# Mutating a nanobody against a DUF2384 domain-containing protein

The target is a DUF2384 domain-containing protein from Alteromonadales.

Target sequence: MFNDIDKNDSLENWAKALSIPTQTVMYSIGLSFELSDLRNPVNKLLVKKRLRDIYALLNSVRTWFESDKECWTWFVSKQLPAFSPSTPSEIVRRYQDRGINGLYDWIEERKTGNFQ

Starting nanobody, numbered sequentially: DVQLVESGGGLVNPGGSLRLSCAASGRTDGIQAMGWFRQAPGKEREFVVAIDRDGGTEDAVSLEGRFTISRDNAKNTVYLQINSLRPEDTAVYYCASVVLHPNGRTLISDSTFYWGQGTLVTVSS

Here is the predicted structure of the unmutated complex.
Amino acid sequence: MFNDIDKNDSLENWAKALSIPTQTVMYSIGLSFELSDLRNPVNKLLVKKRLRDIYALLNSVRTWFESDKECWTWFVSKQLPAFSPSTPSEIVRRYQDRGINGLYDWIEERKTGNFQ
Amino acid sequence: DVQLVESGGGLVNPGGSLRLSCAASGRTDGIQAMGWFRQAPGKEREFVVAIDRDGGTEDAVSLEGRFTISRDNAKNTVYLQINSLRPEDTAVYYCASVVLHPNGRTLISDSTFYWGQGTLVTVSS
């Protein structure tokens, strides 16, 4: 479980905990909204949902890392060869929900057996 | 594309209730949220309530919880239960859906809104 981020934390709390700009969090979780777009409550709802989905994904691998920031660094920087290669963030950005599902399948394969 | 069809509007007495329905058809697999907006005569369209695929909701604070949204994911249909109706609730109610596009578009917004034709709710005195 993340130490400085809670399941329902806002975009701003994520940015503070990770010490990065709010727009960078938005982009990294696979959304291309400008911050002004969040004045629309439906876009706000979408961001909250995506944050919950990414929180769950990262917590499924959190024990692989010593810190929240190392887990986040994996998410945005680690190129996964099984994905041509792509970082988890790029996979989510390119494929949205299907990307998240593909990452879960990859994670489960690693937990039950070793893969490249 | 997504098509939205609202139903359930009509004339109601103050204090009454109505349930509105909105059925989505077409390319519904990309829909991430659905919701309701309304437009009273001479006013700008305003947000009422929305629901995502997980059942998470966002409500307009000014509506004091009198509006409840629910979703039947199998039917791609959302319902708006309006209770304790007041004359100021008289408006055309529009269903909206939000689709996130694959490949993280680089537009100002990463979403596209589809709108229904609207259904009129009139609260008489």

All structures and effects on binding described here are computer predictions, not laboratory measurements.

## Gln32Trp/Val98Thr

The binder's Gln32, in CDR1, grazed the target's Leu46 and Asp97, while Val98, in CDR3, brushed target Val42 and Leu46. The model suggested that Gln32Trp/Val98Thr left affinity far lower than before, with no reliable pose. The bulky indole may not have fitted, or threonine's hydroxyl may have suited its greasy neighbors poorly.

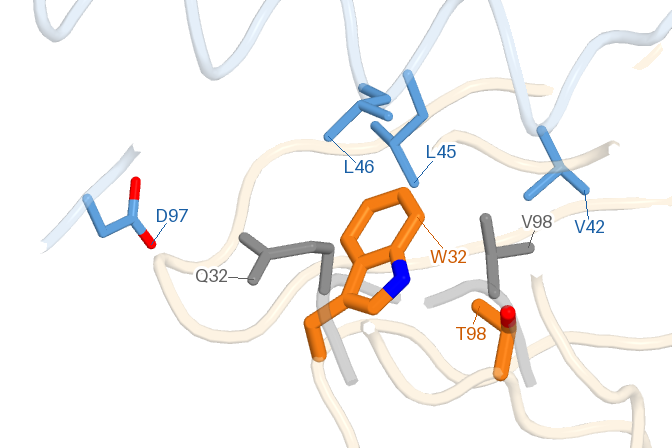
Gln32Trp/Val98Thr near target Val42, Leu45, Leu46 and Asp97, with old side chains in gray, new ones in orange and target residues in blue. The close-ups each come from a single predicted structure, whose polar contacts are dashed; the discussion ignores those that don't recur across predictions.

## Asp52Met/Glu58Tyr

In CDR2, Asp52 lay against target Leu45 and Lys49 and formed a salt bridge with Arg52. Glu58 rested on target Lys44 and Leu45, pairing with Lys44 and Lys48. Predicted binding by the Asp52Met/Glu58Tyr variant trailed the starting design badly, and its placement was uncertain. Removing two acids from a lysine-rich surface probably cost electrostatic attraction.

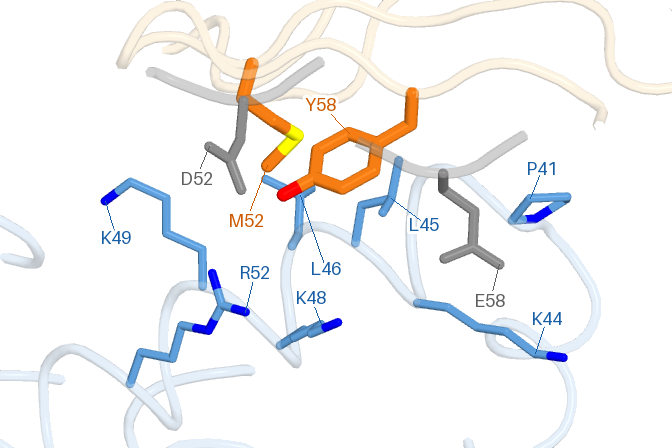
Asp52Met/Glu58Tyr beside target Lys44, Leu45, Lys48, Lys49 and Arg52.

## Ala33Ile/Asp110Arg

Ala33, in CDR1, scarcely reached target Leu45 and Leu46, and CDR3's Asp110 had no lasting contact. When Ala33Ile/Asp110Arg was introduced, the modelled complex was tighter, and this candidate became the current lead.

Ile33 packed against target Val42, Leu45 and Leu46, while Arg110 stayed clear. The binder's Leu107 also settled on target Arg94, and Ser109 hydrogen-bonded to target Ser32. Better coverage of the hydrophobic patch is the likeliest explanation, though neither mutation was tested alone.

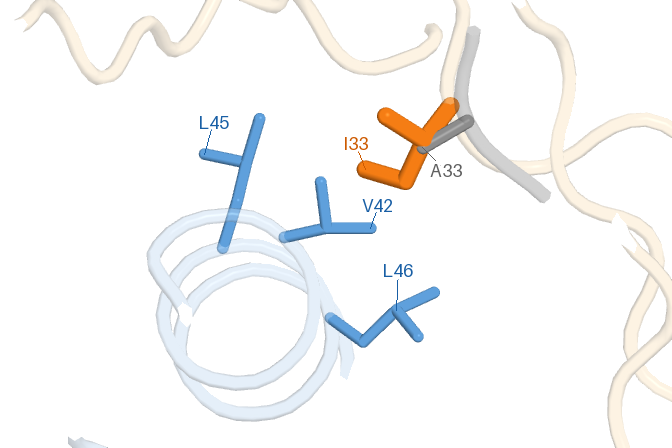
Ala33Ile with target Val42, Leu45 and Leu46.

## Glu58Asp/Leu107Phe

Glu58 now lay along target Lys44 and Leu45 and paired with Lys48, and Leu107 leaned on target Arg93 and Arg94. With Glu58Asp/Leu107Phe, the complex was expected to be much less stable, and no dependable pose emerged. Aspartate keeps the charge but may have been too short, or the phenyl ring too large.

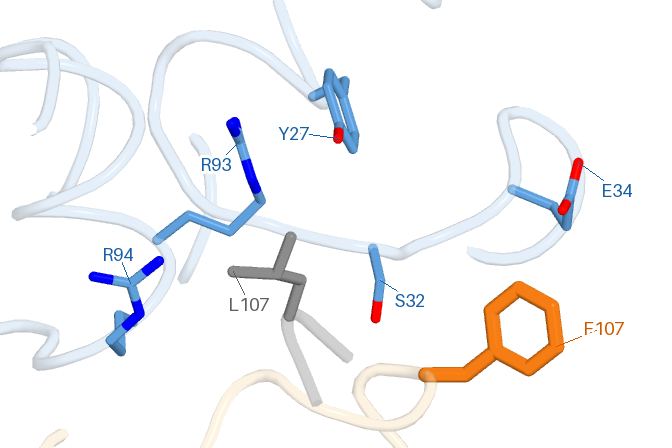
Leu107Phe, with the variant overlaid on the earlier design's pose, near target Ser32, Arg93 and Arg94.

## Glu58Leu

This candidate changed only Glu58, the partner of target Lys48 and neighbor of Lys44 and Leu45. In the model, Glu58Leu appeared to leave the nanobody far worse at binding, without a convincing pose. Leucine offers carbon for packing but cannot form a salt bridge. Taken with the aspartate candidate, this suggests a need for both charge and reach.

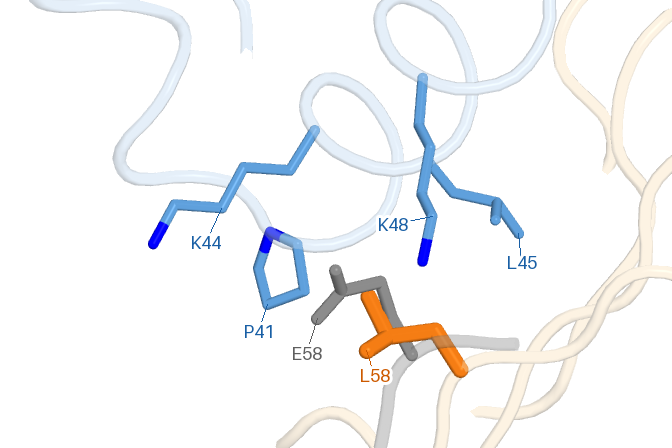
Glu58Leu among target Pro41, Lys44, Leu45 and Lys48.

## Asp54Tyr

CDR2's Asp54 formed salt bridges with target Lys49 and Arg52, but also sat near the like-charged target Asp53. The model suggested that Asp54Tyr left affinity far higher than before, so it joined the current lead.

Tyr54 packed against all three residues and hydrogen-bonded to Asp53. The binder's Arg53 gained a salt bridge to that aspartate, despite nearing target Lys49, and Gln32 gained a hydrogen bond to Lys49. Broader packing and relief from repulsion apparently outweighed the lost salt bridges, including the one from binder Asp52 to target Arg52.

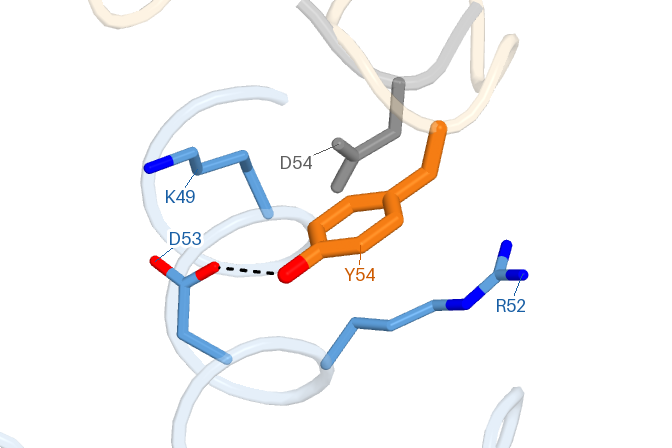
Asp54Tyr with target Lys49, Arg52 and Asp53.

## Tyr54Phe/Leu107Arg

Tyr54 covered target Lys49, Arg52 and Asp53, while Leu107 now only skimmed target Ser32. Predicted binding by the Tyr54Phe/Leu107Arg variant fell far behind the current lead, with no trustworthy pose. Phenylalanine lacks the hydroxyl for bonding to Asp53, a plausible cause, although the added positive charge could have contributed.

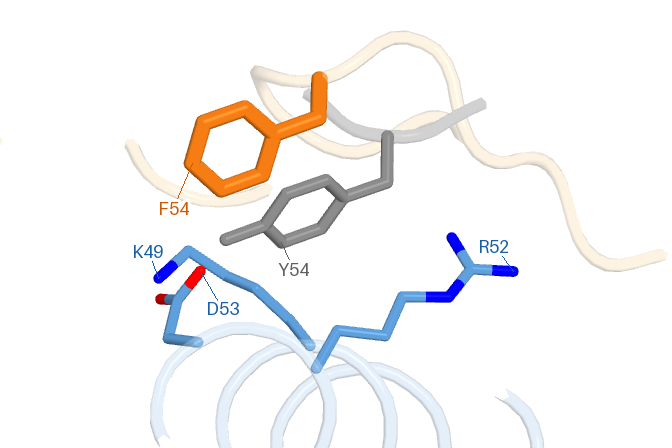
Tyr54Phe with target Lys49, Arg52 and Asp53.

## Arg27Gln

CDR1's Arg27 sat close to another positive charge, target Arg98. With Arg27Gln introduced, the computed complex was weaker. Gln27 made no persistent contact. Removing a repulsion might have been expected to help, and the contacts do not explain the loss.

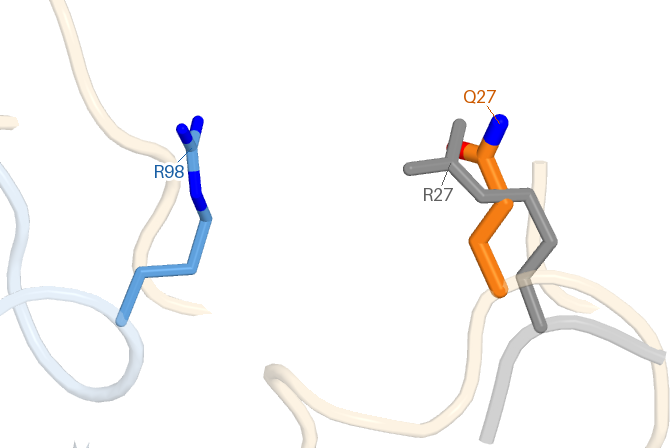
Arg27Gln near target Arg98.

## Ile51Val/Tyr54Trp

Ile51, in CDR2, lightly touched target Leu45, and Tyr54 held its place on target Lys49, Arg52 and Asp53. Once the binder acquired Ile51Val/Tyr54Trp, the complex was predicted to be much less stable and could not be placed with confidence. Tryptophan may have been the wrong shape to bond with Asp53, or valine may have loosened the loop's support.

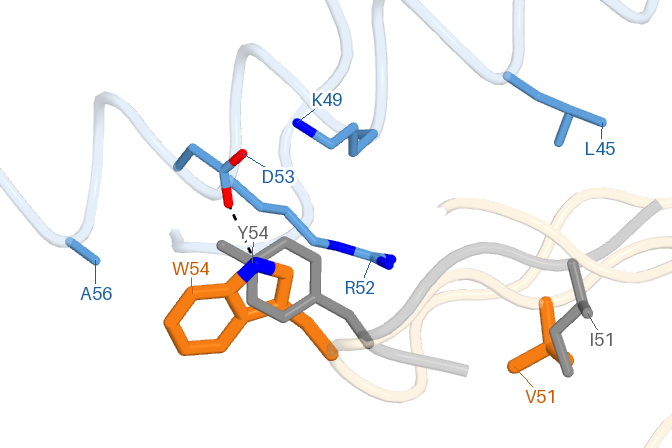
Ile51Val/Tyr54Trp near target Leu45, Lys49, Arg52 and Asp53.

## Asp52Tyr

By now Asp52 had no salt bridge and simply packed against target Lys49. In the model, Asp52Tyr appeared to make the nanobody a far poorer binder, with no credible pose. As with methionine earlier, a larger neutral side chain had replaced a small acid, so space, charge or both may matter here.

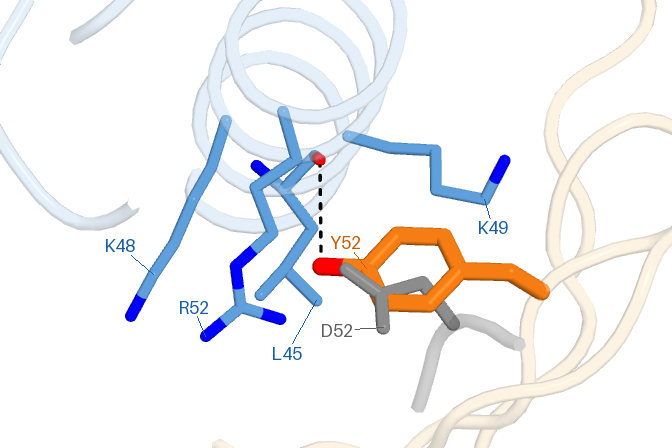
Asp52Tyr near target Leu45, Lys48, Lys49 and Arg52.

## Tyr54Asp/Ile108Asp

This candidate reverted Tyr54, on target Lys49, Arg52 and Asp53, and changed CDR3's Ile108, which grazed target Ser32. The model put affinity with Tyr54Asp/Ile108Asp far lower than before. Asp54 recovered its salt bridges along with its unfavorable approach to Asp53, and Asp108 found no steady partner. Undoing the tyrosine's gain could account for much of the drop.

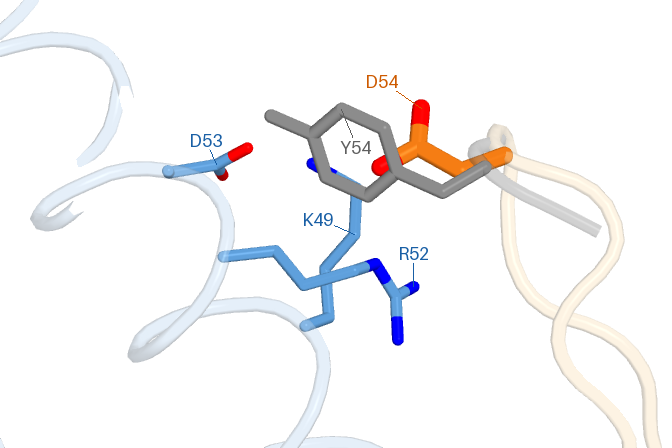
Tyr54Asp with target Lys49, Arg52 and Asp53.

## Tyr54Asn

Here Tyr54 alone was changed, exchanging the ring on target Lys49, Arg52 and Asp53 for a small amide. Predicted binding by the Tyr54Asn variant lagged far behind the current lead. Asn54 kept a hydrogen bond to Asp53 but lost the packing, and binder Arg53 switched from target Asp53 to Asp97. A hydrogen bond without the ring was apparently insufficient.

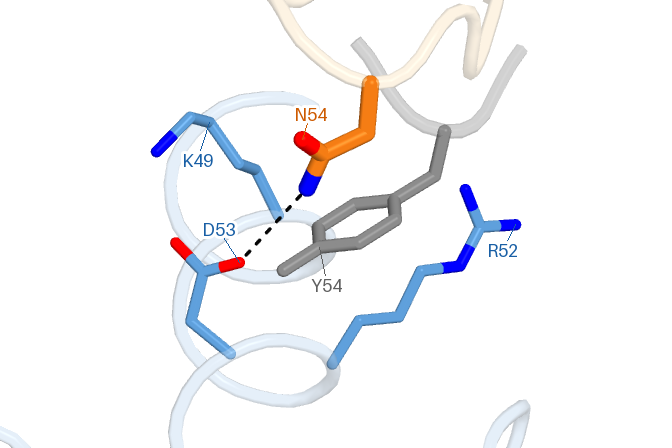
Tyr54Asn with target Lys49, Arg52 and Asp53.

## Gly30Ile/Gly104Pro

CDR1's Gly30 had no regular contact, and CDR3's Gly104 just reached target Arg94. When Gly30Ile/Gly104Pro was introduced, the modelled complex was tighter, and both mutations were carried forward.

Ile30 only brushed target Arg98, and Pro104 only brushed Arg94. Elsewhere, binder Asp29 gained a salt bridge to target Arg98, Gln32 bonded to target Arg50, and Leu107 returned to Arg94, though Asn103 lost a backbone hydrogen bond there. Replacing flexible glycines may have steadied the loops, but neither mutation can be credited separately.

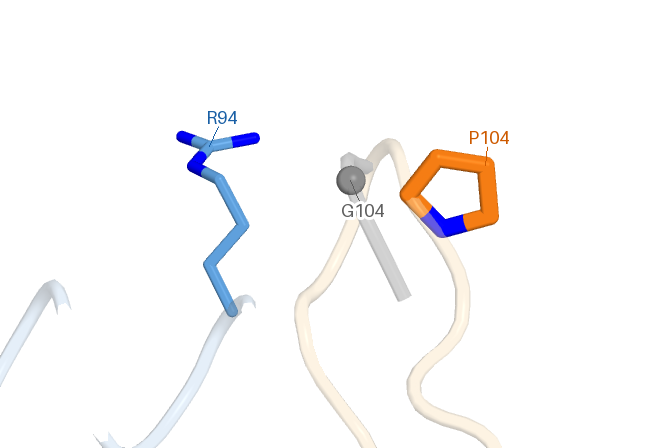
Gly104Pro beside target Arg94.

## Arg27Lys/Gly56Leu

Arg27 remained near target Arg98, and CDR2's Gly56 made slight contact with target Leu45. With Arg27Lys/Gly56Leu, the complex was expected to be much less stable. Lys27 had no steady partner, while Leu56 packed on target Lys48 and Arg52. Despite that added contact, losing glycine may have strained the loop, and replacing Arg27 had already proved costly once.

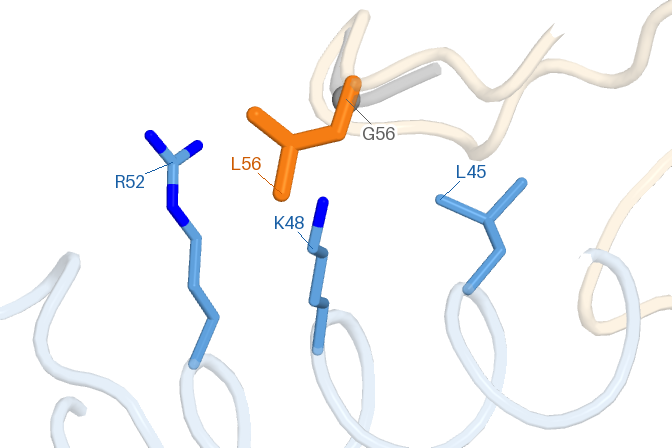
Gly56Leu near target Leu45, Lys48 and Arg52.

## Ile51Trp/Leu100Tyr

Ile51 still skimmed target Leu45, and CDR3's Leu100 rested on target Gln96. In the model, Ile51Trp/Leu100Tyr appeared to leave the nanobody far worse at binding, with its position unresolved. Either large ring could have crowded the interface or distorted its own loop.

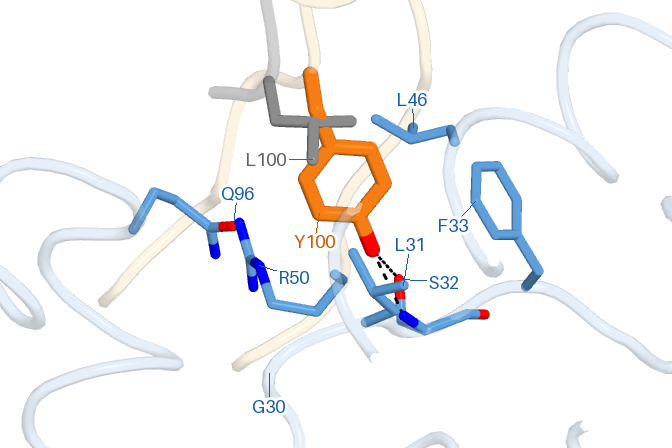
Leu100Tyr near target Ser32, Phe33, Leu46, Arg50 and Gln96.

## Gln32Glu/Ile108Asp

Gln32 now packed on target Leu46 and hydrogen-bonded to Lys49, Arg50 and Asp97, while Ile108 grazed target Ser32. The model suggested that Gln32Glu/Ile108Asp lowered affinity.

Glu32 formed salt bridges with Lys49 and Arg50 but approached target Asp53 and Asp97. Asp108 bonded to Ser32, and binder Asp29 lost its salt bridge. A neutral amide, which both donates and accepts hydrogen bonds, probably suits these mixed charges better, though Asp108 may share the blame.

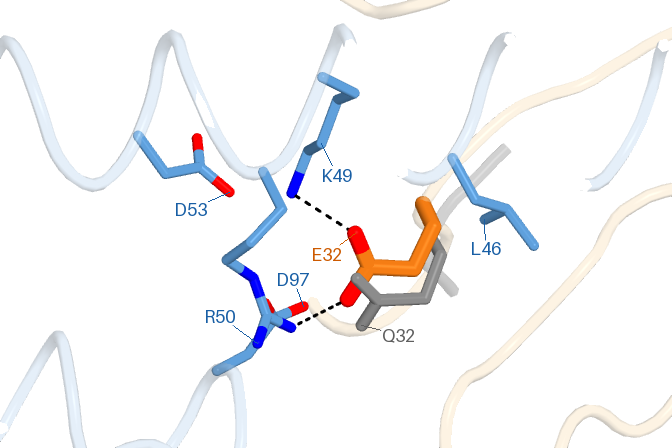
Gln32Glu among target Leu46, Lys49, Arg50, Asp53 and Asp97.

## Arg53Lys/Leu107Arg

The binder's Arg53 paired with target Asp53 near Lys49, and Leu107 lay on target Arg94. Predicted binding by the Arg53Lys/Leu107Arg variant resembled that of the current lead, which was retained.

Lys53 lost the salt bridge but packed on Lys49, and Arg107 sat near the like-charged Arg94. The contacts do not explain why this cost so little. The tolerance of Arg107 hints that Phe54 drove the earlier Tyr54Phe/Leu107Arg loss, although the background differed.

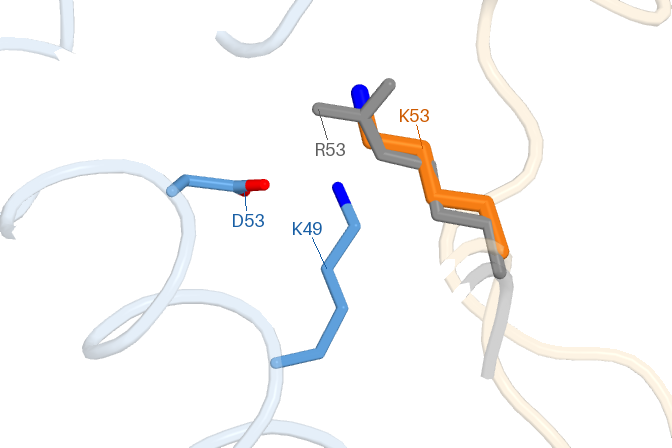
Arg53Lys with target Lys49 and Asp53.

## The final design

The best design carried Gly30Ile/Ala33Ile/Asp54Tyr/Gly104Pro/Asp110Arg. It was predicted to bind far better than the starting nanobody, through a confidently modelled interface.

Final sequence: DVQLVESGGGLVNPGGSLRLSCAASGRTDIIQIMGWFRQAPGKEREFVVAIDRYGGTEDAVSLEGRFTISRDNAKNTVYLQINSLRPEDTAVYYCASVVLHPNPRTLISRSTFYWGQGTLVTVSS

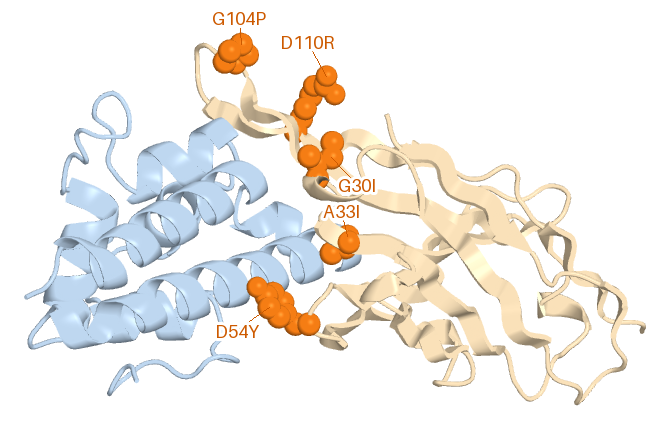
The whole final complex, with the target in pale blue, the binder in pale orange and side chains that differ from the start as orange spheres.

## What this target wants

The predictions favor hydrophobic cover for the target's helical patch of Pro41, Val42, Leu45 and Leu46, supplied by the binder's Ile33, Phe47, Val98 and Phe113. Around it, they favor Glu58 reaching target Lys44 and Lys48, a small acid at binder position 52, and neutral Gln32 amid mixed charges. The clearest gain came from Tyr54, which combined packing on target Lys49 and Arg52 with a hydrogen bond to Asp53.

At the edges, the predictions favor keeping Arg27 and the Ile30/Pro104 pair, with binder Asp29 meeting target Arg98 and CDR3 resting on target Arg94 and Gln96. They argue against replacing Tyr54 or Glu58 and against enlarging Asp52. Extra bulk at binder positions 32, 51, 56 and 100 also looks risky, though it was tested only in paired mutations. Salt bridges were no guarantee of better predicted binding where the new acid also faced one of the target's own.